# Side-chain replacements in a minibinder against RlpA

The target is the bacterial probable endolytic peptidoglycan transglycosylase RlpA: MMKLFIITTVTLVAAWWACGKSVAYGQDLSVSSTGIASYYSDKFHGRKTANGERYNRHAFTAAHRKLRFGTHVIVTNLRNNRKVKVRINDRGPYVRRRVIDLSYAAARKIGLITKGIGKVRVDIVE

The starting design is a helical minibinder of 70 residues: DEEEDEDALDARMDRIMRRAVRIVMRRGGSEAENEALANRMARAEGISSKYKMRVLRMFYDVLEEAEEQQ

Predicted structure:
């Protein structure tokens, strides 16, 4: 009777230790940031982006100051919880509180067009 | 390192565009005239024409920031 309780207690502690270490370092960690998003003026359609592509208002692309070109992110509009996946193909924005500029199509998908700006969360999905 | 080159380029463009915005805010002008000024100043400082969109996007970002402080 008493020996069974001692064995059960030790087993639970060991399992917790082993499981916790792998989860902390082995998980797919998304880098998250929050800030203000805006979107490109239509006058930039067809002009070269920083990665050498042309800005296409109908594609799901974005500008970010630091993320490598080709990085995919999910942008969540925190006002309405709508999401869009975009690929980084440009640099900017160049004002401290804005963290991302979206293509027109991406901004429309998350309901950003009417206000022109909005608070978002940016999650890397690599 | 590509990241260091981009930071140096952005810092140089920021300095140029802040000067351009100060001129525009004092003098005024049409949108086309102001864009032409920003592009001309960038080219005069050796910014390649391949950065034309980046220059204009930075010009408008700096202009917006300056107008908010008025």
């Amino acid at each position: 009777m008493m020996k069974l309780f001692i064995i059960t207690t030790v087993t639970l502690v060991a399992a917790w230790w082993a499981c916790g270490k792998s989860v902390a370092y082995g998980q797919d960690l998304s880098v998250s940031s929050t800030g203000i998003a805006s979107y490109y003026s239509d006058k930039f359609h067809g002009r070269k982006t920083a990665n050498g592509e042309r800005y296409n208002r109908h594609a799901f692309t974005a500008a970010h100051r630091k993320l490598r070109f080709g990085t995919h992110v999910i942008v969540t509009n925190l006002r309405n919880n709508r999401k869009v996946k975009v690929r980084i193909n440009d640099r900017g924005p160049y004002v401290r509180r804005r963290v991302i500029d979206l293509s027109y199509a991406a901004a429309r998908k998350i309901g950003l067009i009417t206000k022109g700006i909005g608070k978002v969360r940016v999650d890397i999905v690599e | 390192d590509e990241e260091e080159d981009e930071d140096a380029l952005d810092a140089r463009m920021d300095r140029i565009m802040r000067r351009a915005v100060r001129i525009v805010m004092r003098r005024g002008g049409s949108e086309a005239e102001n864009e032409a000024l920003a592009n001309r100043m960038a080219r005069a400082e050796g910014i390649s024409s391949k950065y034309k969109m980046r220059v204009l996007r930075m010009f408008y970002d700096v202009l917006e920031e300056a107008e908010e402080q008025q």

The site on RlpA combines aromatic residues (Y40, F44, Y94) with many basic ones (including K43, R47, K66, R91 and R98) and the acids D90 and D101. The binder lays helix 3 across this surface, while acidic side chains on helices 1 and 2 reach the target's positive charges.

All structures and outcomes here are computed, not measured, with each effect inferred by comparing predicted interfaces. Each candidate is made from the current lead, the best design so far, and judged against it.

1. E3→T changes a loop residue near the binder's N terminus that only brushes target K66. Predicted binding is essentially unchanged, and the starting design remains the current lead. The threonine finds no lasting partner, and the glutamate's glancing contact seems to be worth little.

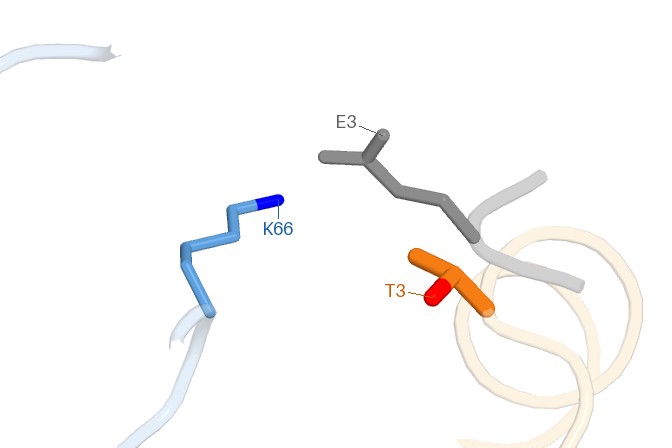
E3→T near target K66, with the old side chain in gray, the new one in orange and target residues in blue. The close-ups each come from a single predicted structure, whose polar contacts are dashed; some don't hold up in repeat predictions, and the text doesn't count them.

2. D10→H replaces a helix 1 aspartate that grazes target Y94. The candidate is a poorer predicted binder and is set aside. It cannot be placed reliably on the target, so its contacts are unknown, but losing a negative charge may be costly near so basic a surface.

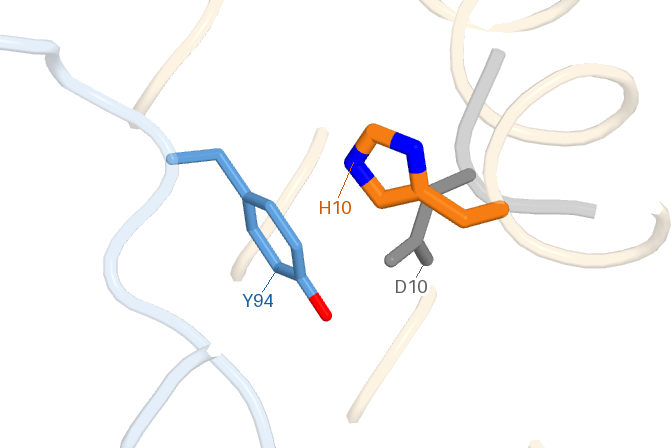
D10→H beside target Y94.

3. E3→W puts a large aromatic ring in place of the glutamate that skims target K66. Binding is expected to stay about the same, and the replacement is not kept. The tryptophan settles against nothing, so its extra surface apparently goes unused.

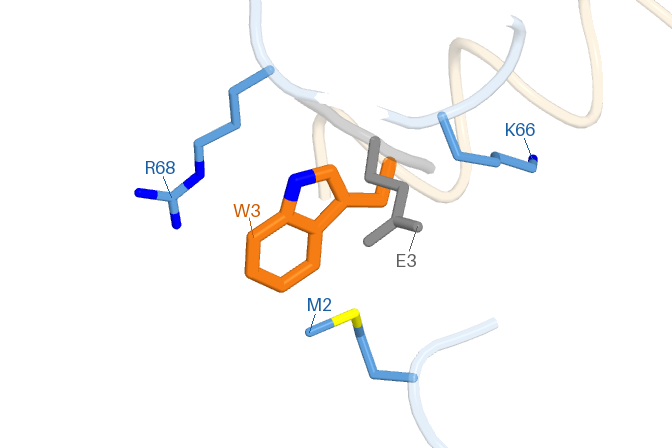
E3→W with target M2, K66 and R68.

4. R54→W alters a helix 3 arginine that lies against target R91 and hydrogen-bonds to target Y94. This is predicted to strengthen binding greatly, and the candidate becomes the current lead. The tryptophan preserves those contacts and also meets target A50. Elsewhere, binder E6 reaches target F69, and binder D10 gains a salt bridge to target R65 and a hydrogen bond to Y94, while binder D7 loses target K66 and binder M53 loses target Y40. The neutral indole probably fills this spot better while removing a positive charge from beside R91.

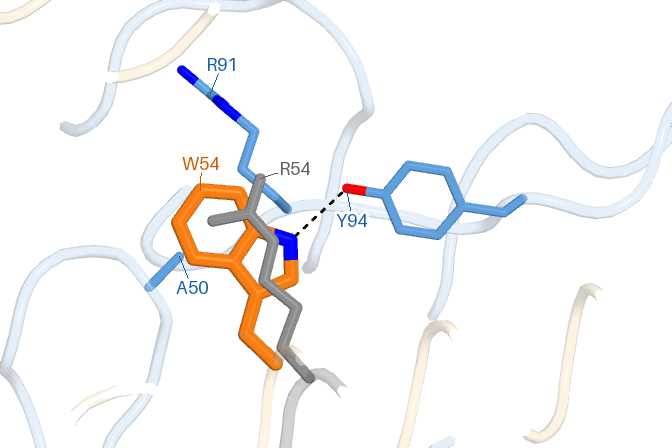
R54→W among target A50, R91 and Y94.

5. M53→A shortens a helix 3 methionine that, in the current lead, nestles among target F44, R47, K48 and T49. The result is expected to be a much weaker binder, so M53 stays. No dependable bound arrangement emerges, plausibly because a methyl group cannot fill the space the methionine occupies.

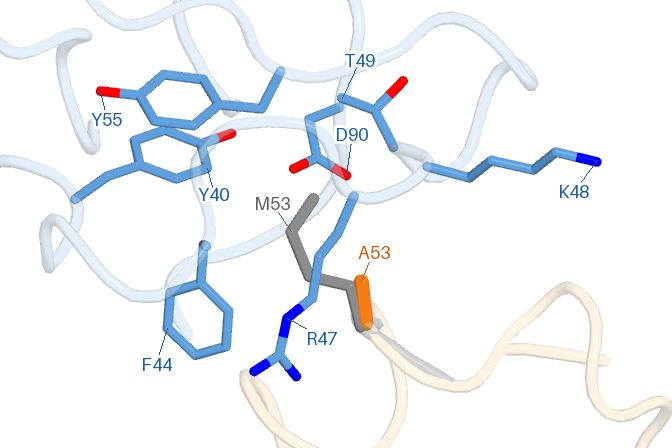
M53→A, with the variant laid onto the earlier design's pose, near target F44, R47, K48 and T49.

6. M53→G removes the side chain that contacts target F44, R47, K48 and T49. This candidate is a far poorer predicted binder and is dropped. The glycine only grazes target K48. Binder L56 picks up target R47, but binder E35 and Y60 lose their bonds to target K43, and binder D61 parts from target P93. Lost packing is the likely cause, perhaps compounded by glycine's tendency to loosen helices.

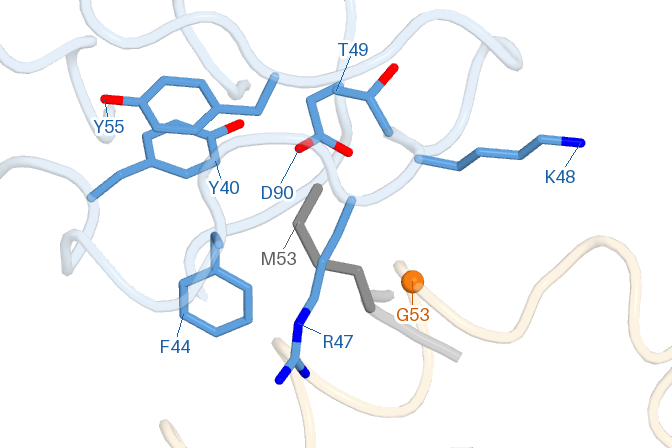
M53→G with target F44, R47, K48 and T49.

7. E3→Q neutralizes the loop glutamate, which in the current lead forms a salt bridge with target R68. Predicted binding holds about level, and E3 is retained. The glutamine makes only fleeting contact with target R68 and R91, suggesting that this peripheral salt bridge adds little.

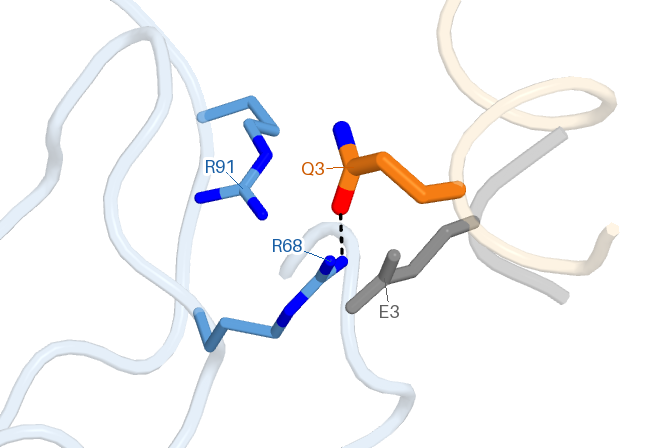
E3→Q near target R68 and R91.

8. R57→G changes a helix 3 arginine that rests on target Y40 and F44, pairs with the target acids D90 and D101, and hydrogen-bonds to the backbone of target R91. The replacement is predicted to weaken binding sharply and is rejected. The binder's position becomes uncertain, probably because glycine supplies neither the packing nor the charge.

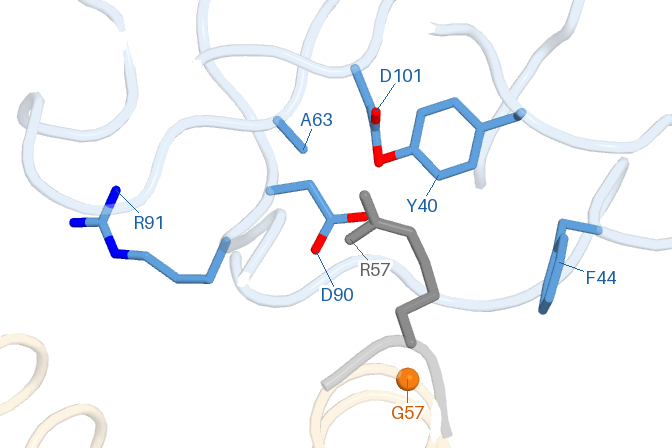
R57→G among target Y40, F44, D90, R91 and D101.

9. R57→K offers a different positive side chain to the same target rings, acids and backbone. The candidate is expected to be a weaker binder, and arginine stays. Lysine keeps target Y40, F44 and D101 but misses D90 and the R91 backbone. Charge alone seems insufficient, since arginine's broad guanidinium group can span partners that a compact amine cannot.

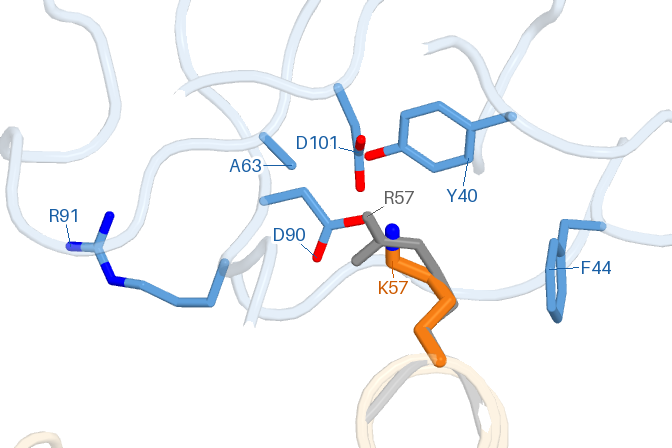
R57→K with target Y40, F44, D90, R91 and D101.

10. E35→F exchanges a helix 2 glutamate, salt-bridged to target K43, for an aromatic residue. It yields a much poorer predicted binder and is not carried forward. The ring finds no stable contact, binder Y60 loses its hydrogen bond to K43, and binder E64 comes away from target V95. The glutamate may both attract the lysine and hold it in place.

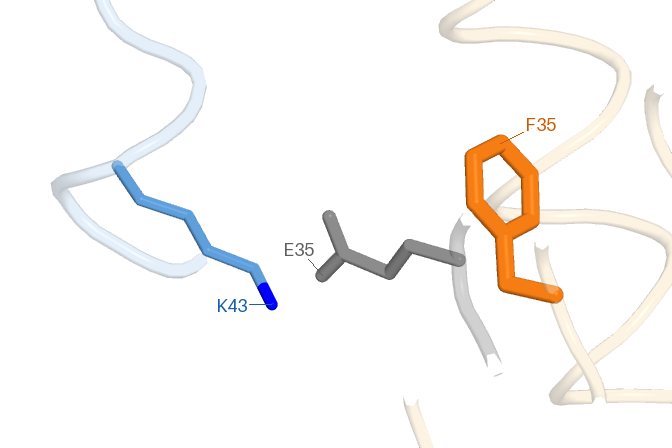
E35→F beside target K43.

11. E3→Y substitutes tyrosine for the loop glutamate paired with target R68. There is no appreciable change in predicted binding, and the current lead stands. Like threonine and tryptophan, tyrosine does not engage the target consistently, which fits a position on the fringe of the interface.

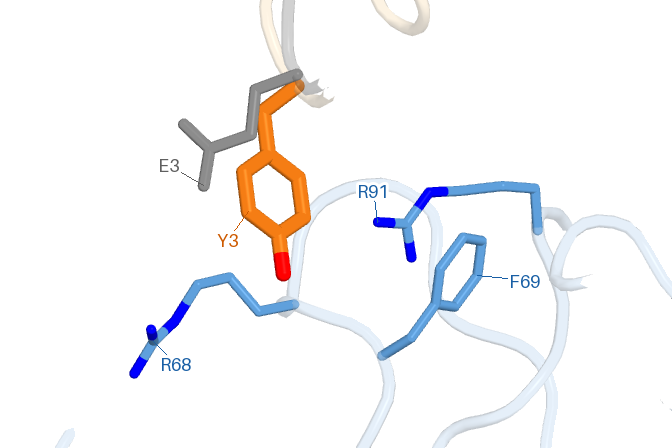
E3→Y near target R68, F69 and R91.

12. Y60→F removes the hydroxyl from a helix 3 tyrosine that hydrogen-bonds to target K43. The candidate is expected to bind about as well as the current lead, which keeps Y60. The phenylalanine just skims K43, and binder D61 and E64 lose touch with target P93 and V95, respectively. The hydrogen bond appears dispensable, so its loss is unlikely to explain candidates 6 and 10.

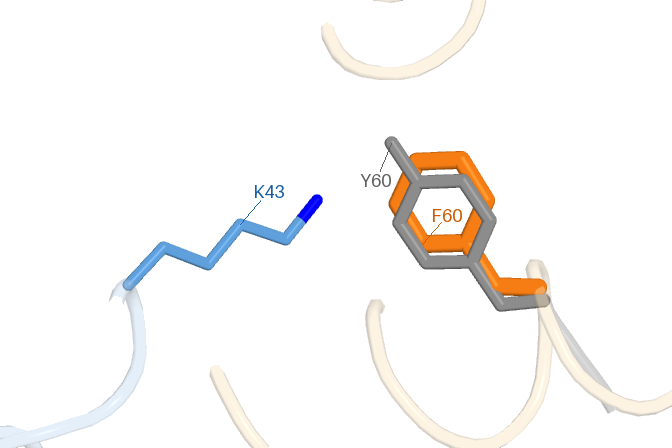
Y60→F beside target K43.

13. D61→T replaces a helix 3 aspartate that lies along target P93, Y94 and V95, hydrogen-bonds to the Y94 backbone and pairs with target R98, while sitting near the like charge of target D101. Binding is predicted to weaken greatly, so D61 remains. No trustworthy complex is obtained. The carboxylate's polar contacts presumably outweigh any repulsion, and branched threonine is also ill suited to a helix.

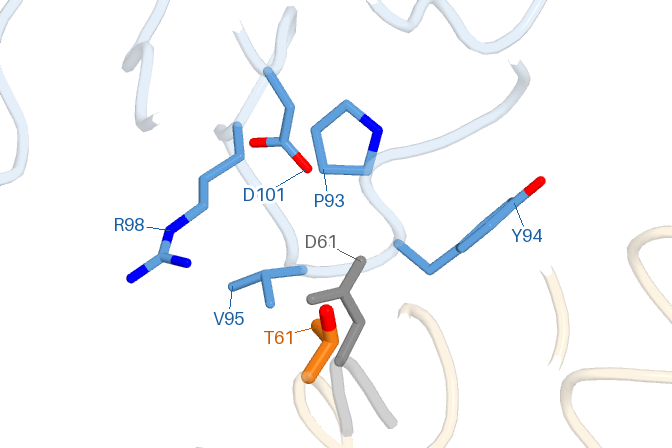
D61→T with target P93, Y94, V95, R98 and D101.

14. W54→L puts an aliphatic side chain where tryptophan contacts target A50 and R91 and hydrogen-bonds to target Y94. This is a far poorer predicted binder, and W54 is kept. Its placement on the target is unresolved. Hydrophobicity alone does not seem to suffice, as leucine lacks the indole's broad face and hydrogen-bond donor.

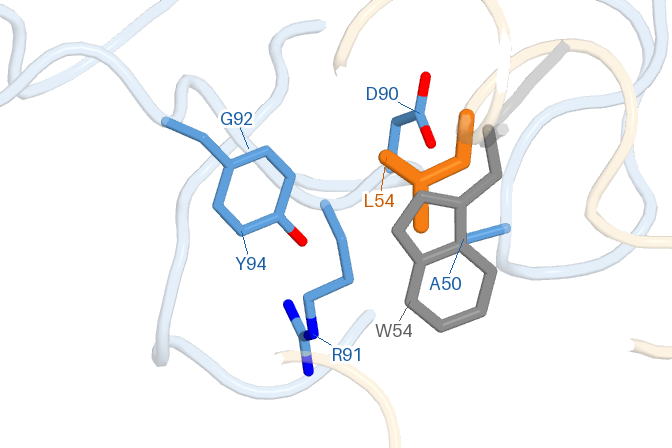
W54→L among target A50, R91 and Y94.

15. D10→E lengthens the helix 1 aspartate, which now pairs with target R65 and both touches and hydrogen-bonds to target Y94. The candidate is expected to be a stronger binder and becomes the current lead. Glutamate keeps the Y94 contacts but moves its salt bridge to target K66. Binder D7 also regains K66, while binder E6 leaves target F69. The extra methylene probably lets the acid reach K66 without giving up Y94.

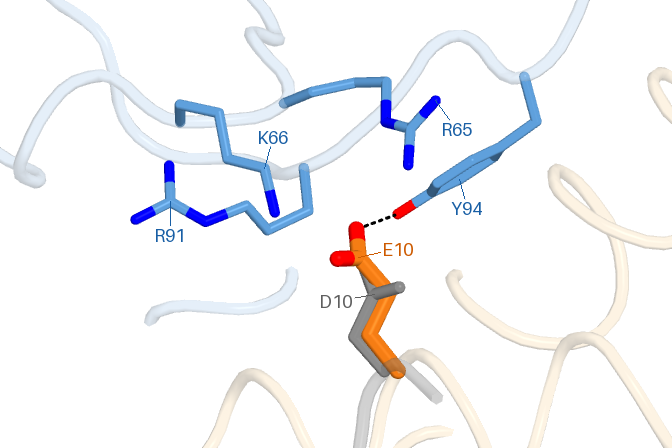
D10→E with target R65, K66, R91 and Y94.

16. K52→S changes a helix 3 lysine that has no persistent partner on the target. Predicted binding is much the same, and the replacement is not adopted. The serine does form a hydrogen bond to target R47, but such a bond may gain little over those that both groups make with water.

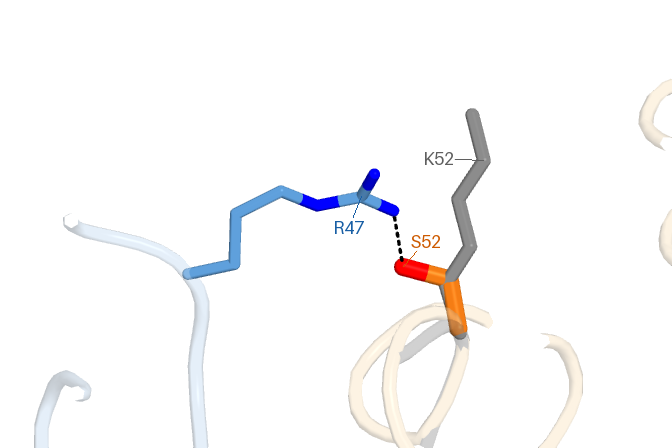
K52→S beside target R47.

17. M53→A, now made in the lead carrying E10, trims the methionine lying against target F44, R47, K48 and T49. It is again predicted to weaken binding severely and is discarded. This time a complex is modelled, with alanine touching K48 and T49 but not F44 or R47. Binder E35 switches from target K43 to R47, binder Y60 trades K43 for target F44, binder R57 loses target Y40, and binder W54 settles against target Y94. These shifts apparently cannot compensate for the methionine's reach.

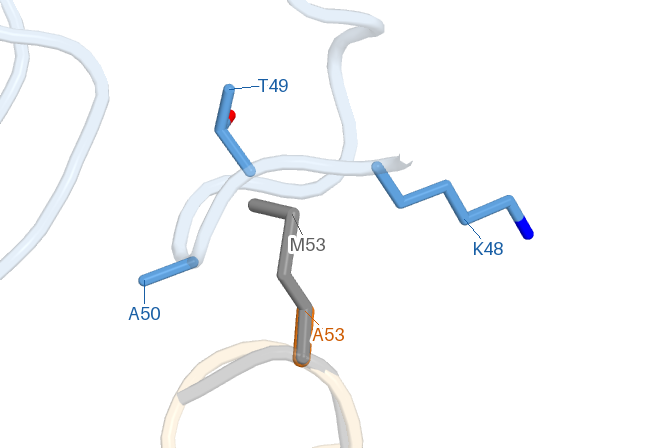
M53→A, with the old binder laid onto the new pose, near target K48, T49 and A50.

The best design overall is candidate 15, which carries R54→W + D10→E and is expected to be a much stronger binder than the start: DEEEDEDALEARMDRIMRRAVRIVMRRGGSEAENEALANRMARAEGISSKYKMWVLRMFYDVLEEAEEQQ

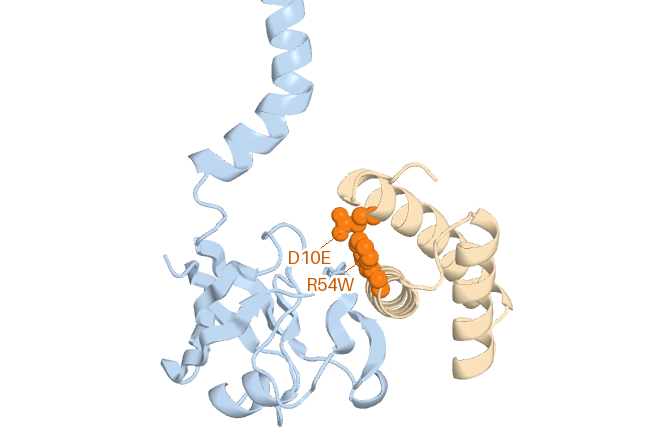
The whole final complex, with the target in pale blue, the binder in pale orange and the side chains from R54→W + D10→E as orange spheres.

Against RlpA, the predictions favor a binder anchored by helix 3. Position 53 needs a long nonpolar side chain such as methionine to reach target F44 and R47. Position 54 does best with tryptophan against target A50, R91 and Y94. Position 57 prefers arginine to span target D90 and D101, and position 61 suits aspartate, which engages target R98 and the Y94 backbone.

Around this core, the predictions favor acids facing the target's lysines, with glutamate at binder position 35 for K43 and at position 10 for K66. Binder positions 3 and 52 and the Y60 hydroxyl make little difference in the replacements tried. The changes to avoid are shrinking the anchoring side chains, exchanging the acids at binder positions 10, 35 and 61 for uncharged residues, and assuming that lysine can stand in for R57 or leucine for W54.